# Reading a nanobody interface, mutation by mutation

The target is a bacterial protein containing a DUF4440 domain. Its binding site spans helices, strands and loops, mixing hydrophobic side chains with polar and charged ones.

Target sequence: MHDLGIQFFIGLESRVWDALTNGDADADLELLSADFVGVYPTGFASRADHANQLSDGPSIASYSITKAKLIEVSTDAAMLCYRADYQRPQSSVDESMFISSLWLRKDGRWQNTFSQDSPANP

Starting nanobody (VHH): EVQLVESGGGLVQPGGSLTLSCAASGFTFSLYYMAWYRQAPGKKRELVAGVTYSGSTDYMDSVKGRFTISRDNAKNSVYLQMNSLRAEDTAVYYCAALGPGMFRKKYWGQGTLVTVSS

A model of the two together, with the target as the first chain:
């Protein structure tokens, strides 16, 4: 057995961002738990809501994750907090967000059960 | 209820100018990416111009230097100044609002027609 460090959870989070970048709703659904709650400036979103944003294709053109911090809640639970910089499809300008994502392990699988976005800046 | 109401469309000669306006309500306007899209008959809707909540702007190549997007957060409004209009700019123009971050709920106006013709 090996310890799961911050790079492991950045990897999990990156898989969600990659699903958004590829427009891959099935990958998005697999990474989120059935009881997922997203807390966004626009309101709450379920797992299905989060995946359905991809019905028109990719929602992200590019992204970067920086300033990551890991809060270990238990051996089966961790919160990843980070800054995201990203571009929308067909856009050359960056947008920024601070994000907290809770990952839970259940039956040997890690799934995102909670995510909250906070506007960056000013 | 979210509403986006466009105005300012009409008939204009090539080389002319129009200003489109979009009045928004039912959401926190200042948090949204605001954009203008257009759709000509038989064509897909395409992004014309956008402005982020922080004020950064982006334009499709064919309108750069002719069109200017701006926003007024105090009036919950976004504008498209269209100069040097060409026949290929003829389309229904739609105001759109897209939420920030990882979850981006989209809202659309009903559209305003711009016709560029002699």
């Amino acid at each position: 057995m090996h310890d799961l460090g911050i790079q492991f959870f950045i990897g999990l989070e990156s898989r969600v961002w990659d699903a958004l970048t590829n427009g891959d709703a099935d990958a998005d659904l697999e990474l989120l738990s059935a009881d997922f709650v997203g807390v966004y400036p626009t309101g709450f979103a379920s797992r299905a809501d989060h995946a359905n944003q991809l019905s028109d294709g990719p929602s992200i053109a590019s992204y970067s994750i920086t300033k990551a911090k890991l809060i270990e809640v238990s051996t089966d639970a961790a919160m990843l907090c980070y800054r995201a910089d990203y571009q929308r499809p067909q856009s050359s300008v960056d947008e920024s967000m601070f994000i907290s994502s809770l990952w839970l392990r259940k039956d040997g699988r890690w799934q995102n059960t909670f995510s909250q976005d906070s506007p960056a800046n000013p | 209820e979210v509403q986006l109401v466009e105005s300012g469309g009409g008939l204009v000669q090539p080389g002319g100018s129009l200003t489109l306006s979009c009045a928004a309500s039912g959401f926190t306007f200042s948090l949204y990416y605001m954009a203008w899209y257009r759709q000509a008959p038989g064509k897909k809707r395409e992004l014309v111009a956008g402005v982020t909540y922080s004020g950064s702007t982006d334009y499709m190549d064919s309108v750069k230097g002719r069109f200017t997007i701006s926003r007024d957060n105090a009036k919950n409004s976004v504008y498209l100044q269209m100069n040097s209009l060409r026949a290929e700019d003829t389309a229904v123009y739609y105001c759109a609002a897209l939420g920030p971050g990882m979850f981006r709920k989209k809202y659309w106006g009903q559209g305003t027609l711009v016709t560029v013709s002699s």

All structures and binding effects described here are predicted by computation, not measured. Residues are numbered sequentially along each chain, without an antibody numbering scheme. Each design mutates the baseline, meaning the best nanobody so far.

## 1. Y32D and P100A

What happens when Y32D in CDR1 accompanies P100A in CDR3?

The design is predicted to bind more weakly and is dropped. In the baseline, Y32 rests against target T42, and P100 against target P41 and M97. The mutant cannot be placed reliably, so lost packing is only a possible cause.

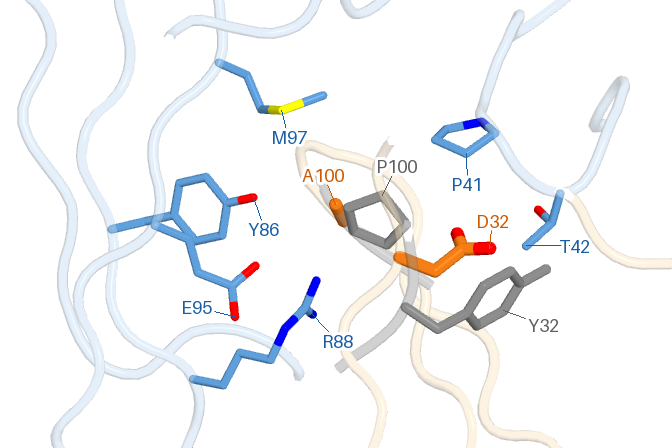
Y32D and P100A near target P41, T42 and M97, with old side chains gray, new ones orange and target residues blue. Throughout, dashed lines are the polar contacts of just the one model drawn; the text follows the consensus of the predictions, so the two can differ.

## 2. D58H and M102Y

How does the nanobody fare with D58H in CDR2 and M102Y in CDR3?

Predicted affinity is lower, and the baseline stays. Binder D58 hydrogen-bonds to target S91 and S92, while M102 nestles among target V16, W17, L20 and I99. No dependable pose emerges to show what either replacement does.

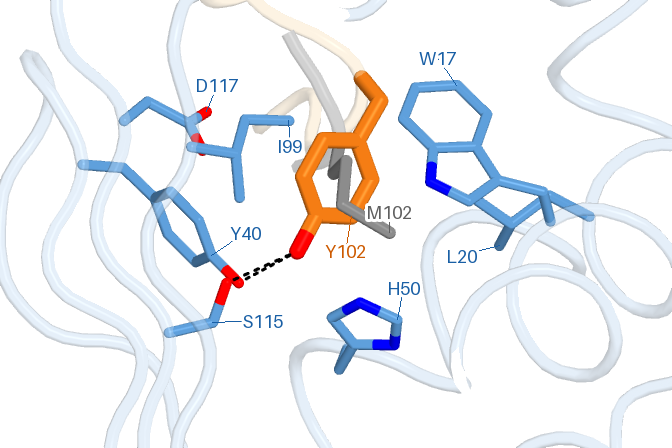
M102Y among target W17, L20 and I99.

## 3. S56E and G101V

What follows from S56E in CDR2 with G101V in CDR3?

The pair is predicted to weaken binding and is discarded. Binder S56 only grazes target V93, whereas the G101 backbone hydrogen-bonds to target Y86. Branched valine may restrict the loop, but the mutant's placement is too uncertain to tell.

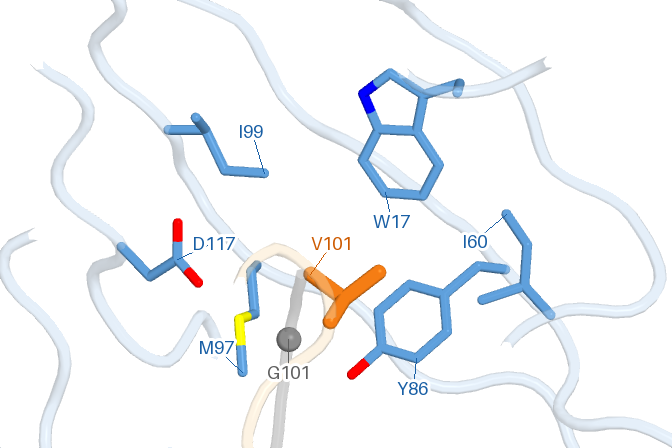
G101V near target W17, I60 and Y86.

## 4. S56R and F103Y

How does the interface respond to S56R with F103Y in CDR3?

The modelled interface improves, and both mutations enter the baseline. The longer R56 lies against target V93 and D94 and hydrogen-bonds to the D94 backbone. Y103 keeps phenylalanine's contacts with target Y40, A45, D49 and H50 and adds Q53. Binder K105 also meets target T42. Either mutation could account for the gain.

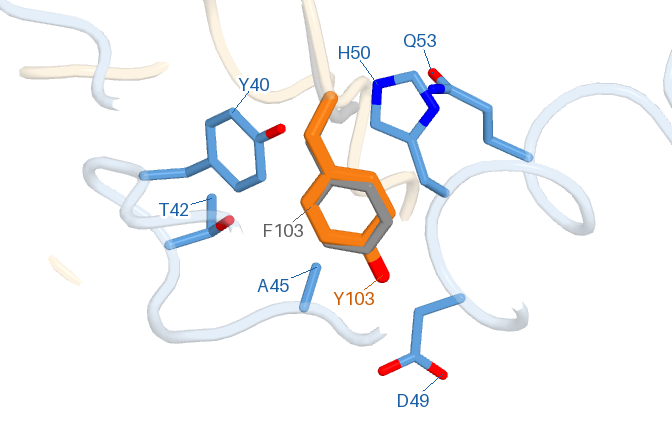
F103Y beside target Y40, D49, H50 and Q53.

## 5. Y53S and M102R

What is the effect of Y53S in CDR2 together with M102R?

Predicted affinity is about the same, so the baseline stands. Binder Y53 barely reaches the target, and serine makes no lasting contact. R102 retains methionine's backbone hydrogen bonds and much of its packing, adding a salt bridge to target E13 and hydrogen bonds to Y82 and S115. The cost of burying a charge may offset these gains.

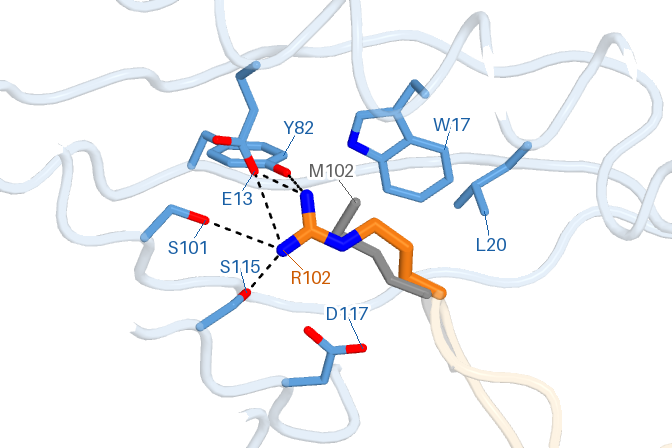
M102R with target E13, W17, Y82 and S115.

## 6. R104Q

What does R104Q in CDR3 do alone?

The design is predicted to bind far more tightly and becomes the baseline. R104 holds a positive charge close to target R88. Neutral Q104 instead hydrogen-bonds to R88 and the target S59 backbone, keeping its own backbone bond to target Q53. Replacing repulsion with a hydrogen bond probably explains the gain, which comes even though binder K106 loses its salt bridge to target D56.

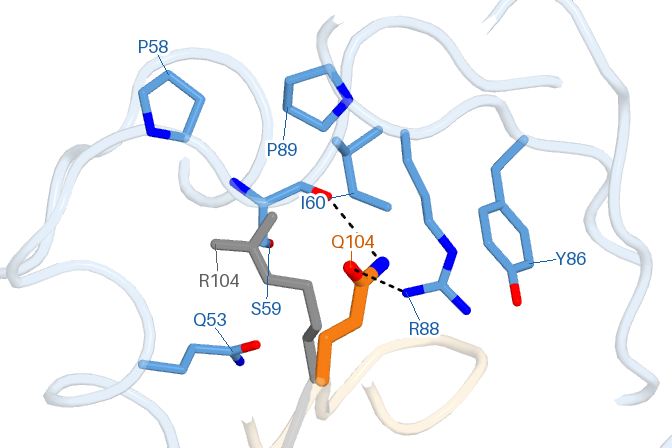
R104Q beside target Q53, S59 and R88.

## 7. Y32F and L98Q

Where does Y32F, paired with L98Q in CDR3, leave the design?

It is predicted to bind more weakly and is set aside. F32 still leans on target T42, and Q98, like leucine, only brushes target R88. Binder Q104 loses its bond to the target S59 backbone, suggesting an indirect cost.

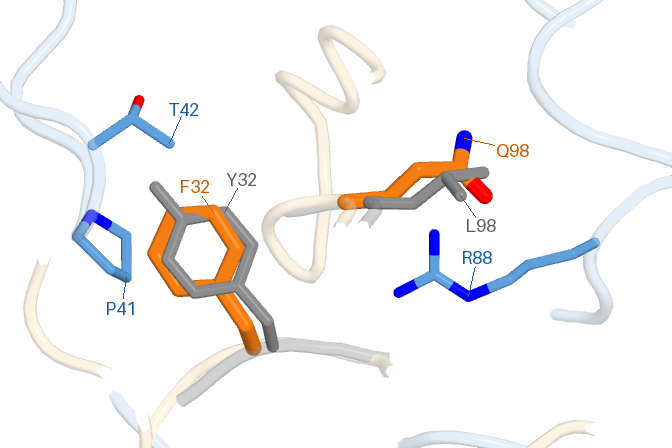
Y32F and L98Q near target P41, T42 and R88.

## 8. R56Y and Q104E

What comes of combining R56Y with Q104E?

Predicted affinity is much lower, and neither is kept. E104 forms a salt bridge with target R88 but gives up glutamine's hydrogen bonds to target Q53 and S59. Y56 still touches target V93 but lacks the bond to the D94 backbone. The new charge pair apparently cannot repay these losses.

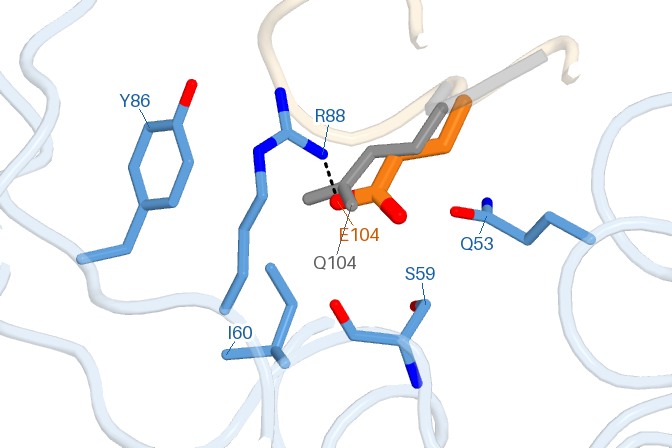
Q104E with target Q53, S59 and R88.

## 9. Y33F and M102T

How do Y33F in CDR1 and M102T affect binding?

They are predicted to strengthen binding, and both carry forward. F33 packs against target R88 as tyrosine does. T102 gives up target V16 and I99 but keeps W17 and L20, adding a side-chain hydrogen bond to target D117 and a backbone bond to H50. Elsewhere, binder L47 gains contact with target S91, and Y53 loses a bond to target A120. Threonine plausibly suits this partly polar pocket, though its contribution is not isolated.

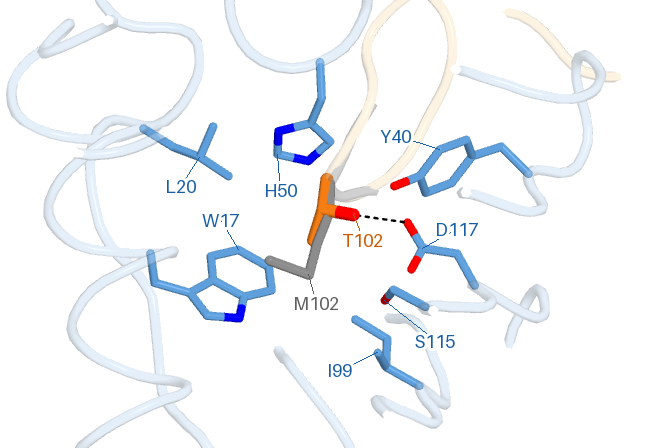
M102T among target W17, L20, H50 and D117.

## 10. Y53H and D58H

What happens when CDR2 takes both Y53H and D58H?

The modelled interface improves, making this the baseline. Binder residue 53 trades packing on target P119 for glancing contact with N121 and P122. H58 loses aspartate's bond to target S91 and contact with V93, but lies along S91 and S92, still bonds to S92 and reaches the Q90 backbone. That fit may drive the gain, and it suggests that design 2 suffers from M102Y or its different background.

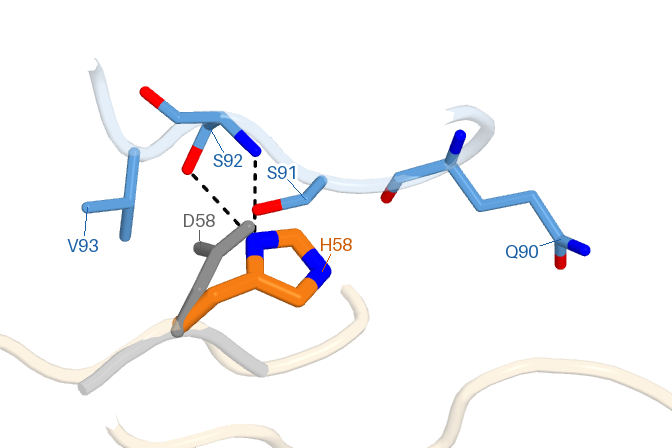
D58H along target Q90, S91, S92 and V93.

## 11. L98W and P100V

What do L98W and P100V do together?

They are predicted to weaken binding greatly and are rejected. W98 keeps leucine's contact with target R88, and V100 touches target M97 as well as P41. These contacts do not explain the drop, though losing proline's rigidity might.

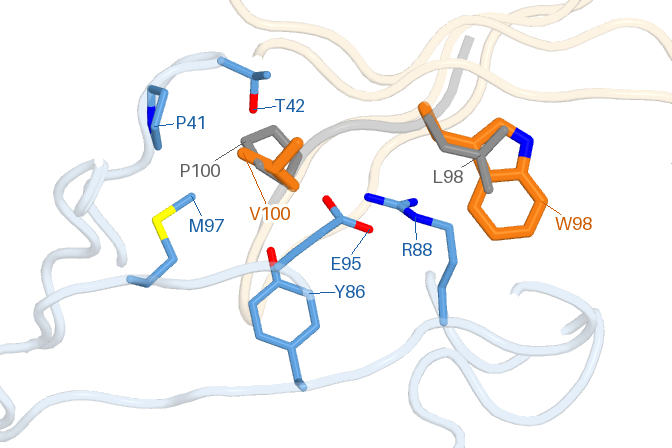
L98W and P100V near target P41, R88 and M97.

## 12. Y103R and Q104H

How does a design with Y103R and Q104H compare?

The modelled interface deteriorates sharply, leaving the baseline in place. R103 loses the ring's packing against target A45, D49 and Q53. H104 leaves target S59 and R88 for Y40 and T42, and binder T102 loses its bond to target H50. This stretch of CDR3 appears to shift out of its seat.

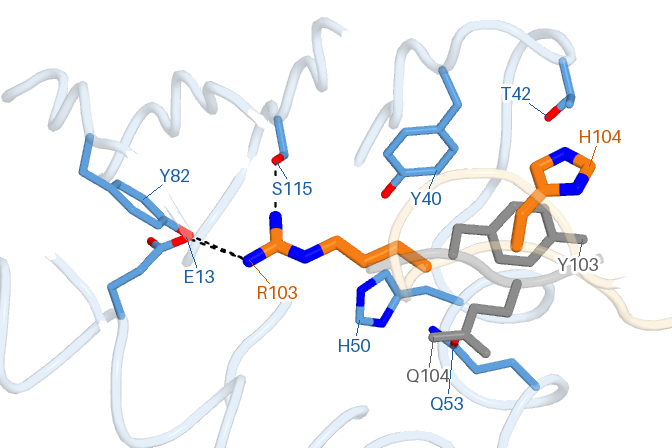
Y103R and Q104H with target Y40, T42, H50 and Q53.

## 13. G101K and T102Y

What results from G101K with T102Y?

The design is predicted to bind far more weakly and is dropped. K101 adds packing against target W17, I60, Y86 and M97, while Y102 reaches target E13 but stops hydrogen-bonding to D117. Binder R56, Y103 and Q104 all lose some packing, so the added bulk may displace the nanobody.

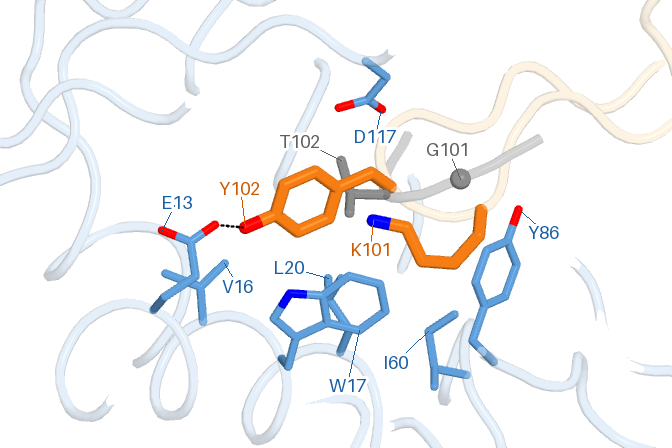
G101K and T102Y among target E13, W17, Y86 and D117.

## 14. F33Y and T102R

What if F33Y is combined with T102R?

Predicted affinity is much lower, so F33 and T102 remain. R102 forms a salt bridge with target E13 but loses L20 and D117, and binder L47 parts from target S91. In design 5, arginine keeps those pocket contacts and is compared with methionine. Here, losing threonine's hold on D117 may be the cost.

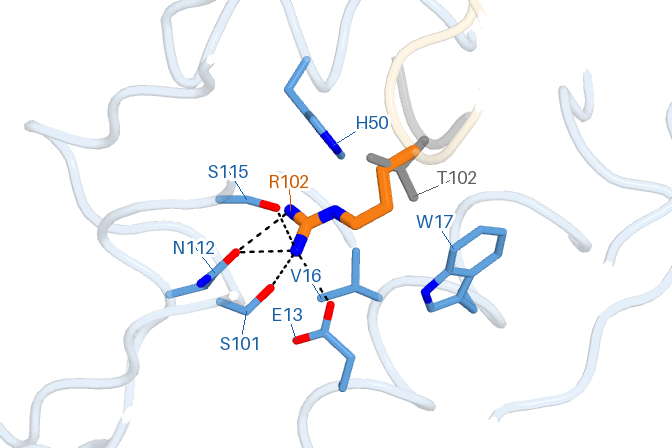
T102R near target E13, W17 and H50.

## 15. F33P and G101P

How does the complex respond to F33P and G101P?

The modelled interface deteriorates markedly, and neither proline is kept. P33 scarcely reaches target R88. P101 gains hydrophobic contacts but lacks glycine's backbone bond to target Y86. Binder Y32 and Y107 gain bonds to target T42, while L47 and H58 lose bonds to the target's Q90–S92 loop, suggesting that the nanobody tilts.

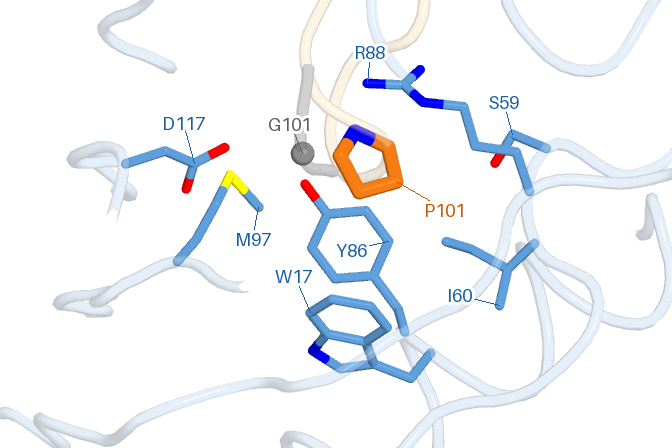
G101P beside target W17, I60, Y86 and M97.

## 16. Y32N and T57I

What is the outcome of Y32N with T57I in CDR2?

Predicted affinity is essentially unchanged, and the baseline holds. N32 only skims target T42, while binder residue 57 barely meets target V93 before or after. The ring at 32 therefore seems dispensable here.

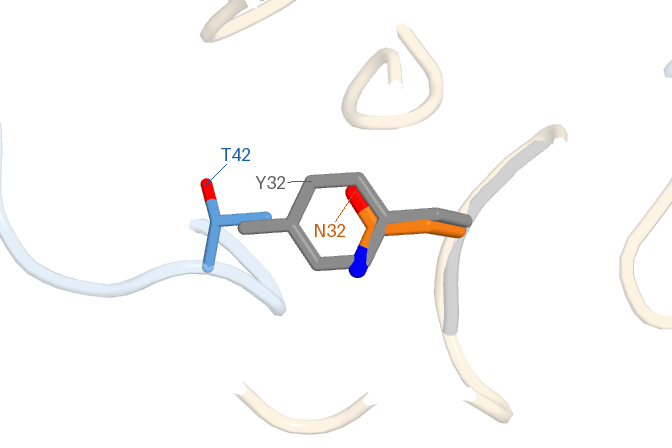
Y32N beside target T42.

## 17. G101N and Q104D

What do G101N and Q104D bring?

The design is predicted to bind much more weakly and is discarded. N101 touches target Y40, M97 and D117 but loses the Y86 bond. D104 abandons target Q53, S59 and R88 for T42. Binder P100 now bonds to target Y86, and T102 loses backbone bonds to target H50 and D117, consistent with a rearranged CDR3.

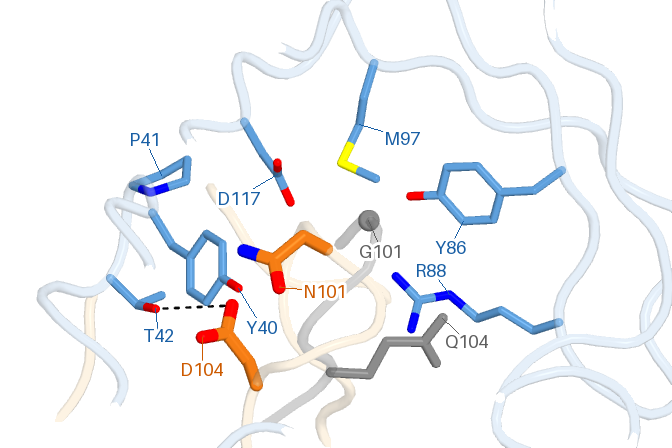
G101N and Q104D near target T42, Y86, R88 and D117.

## What the predictions favor

Design 10 is the best overall. It carries Y33F, Y53H, S56R, D58H, M102T, F103Y and R104Q, has a confidently modelled interface, and is predicted to bind far more tightly than the starting nanobody.

Final sequence: EVQLVESGGGLVQPGGSLTLSCAASGFTFSLYFMAWYRQAPGKKRELVAGVTHSGRTHYMDSVKGRFTISRDNAKNSVYLQMNSLRAEDTAVYYCAALGPGTYQKKYWGQGTLVTVSS

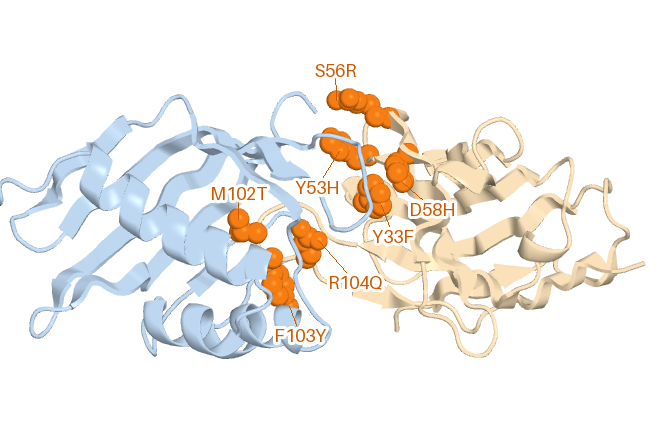
The final complex, with the target pale blue, the binder pale orange and side chains that differ from the start as orange spheres.

The predictions favor an interface centered on binder residues 100–104: proline against target P41, glycine bonding to Y86, a small hydroxyl-bearing residue between W17, L20 and D117, an aromatic ring against Y40 and H50, and a neutral amide beside S59 and R88. Only that last preference, Q104, is isolated by a single mutation.

Around this core, they favor an aromatic residue at binder position 33 against target R88, with R56 and H58 following the target's Q90–D94 loop. Binder positions 32, 53 and 57 appear more tolerant. The predictions argue against replacing P100 or G101, exchanging T102 for a bulky residue, or placing either charge at 104. A new salt bridge or extra packing is a poor bet when it costs the hydrogen bonds that seat CDR3.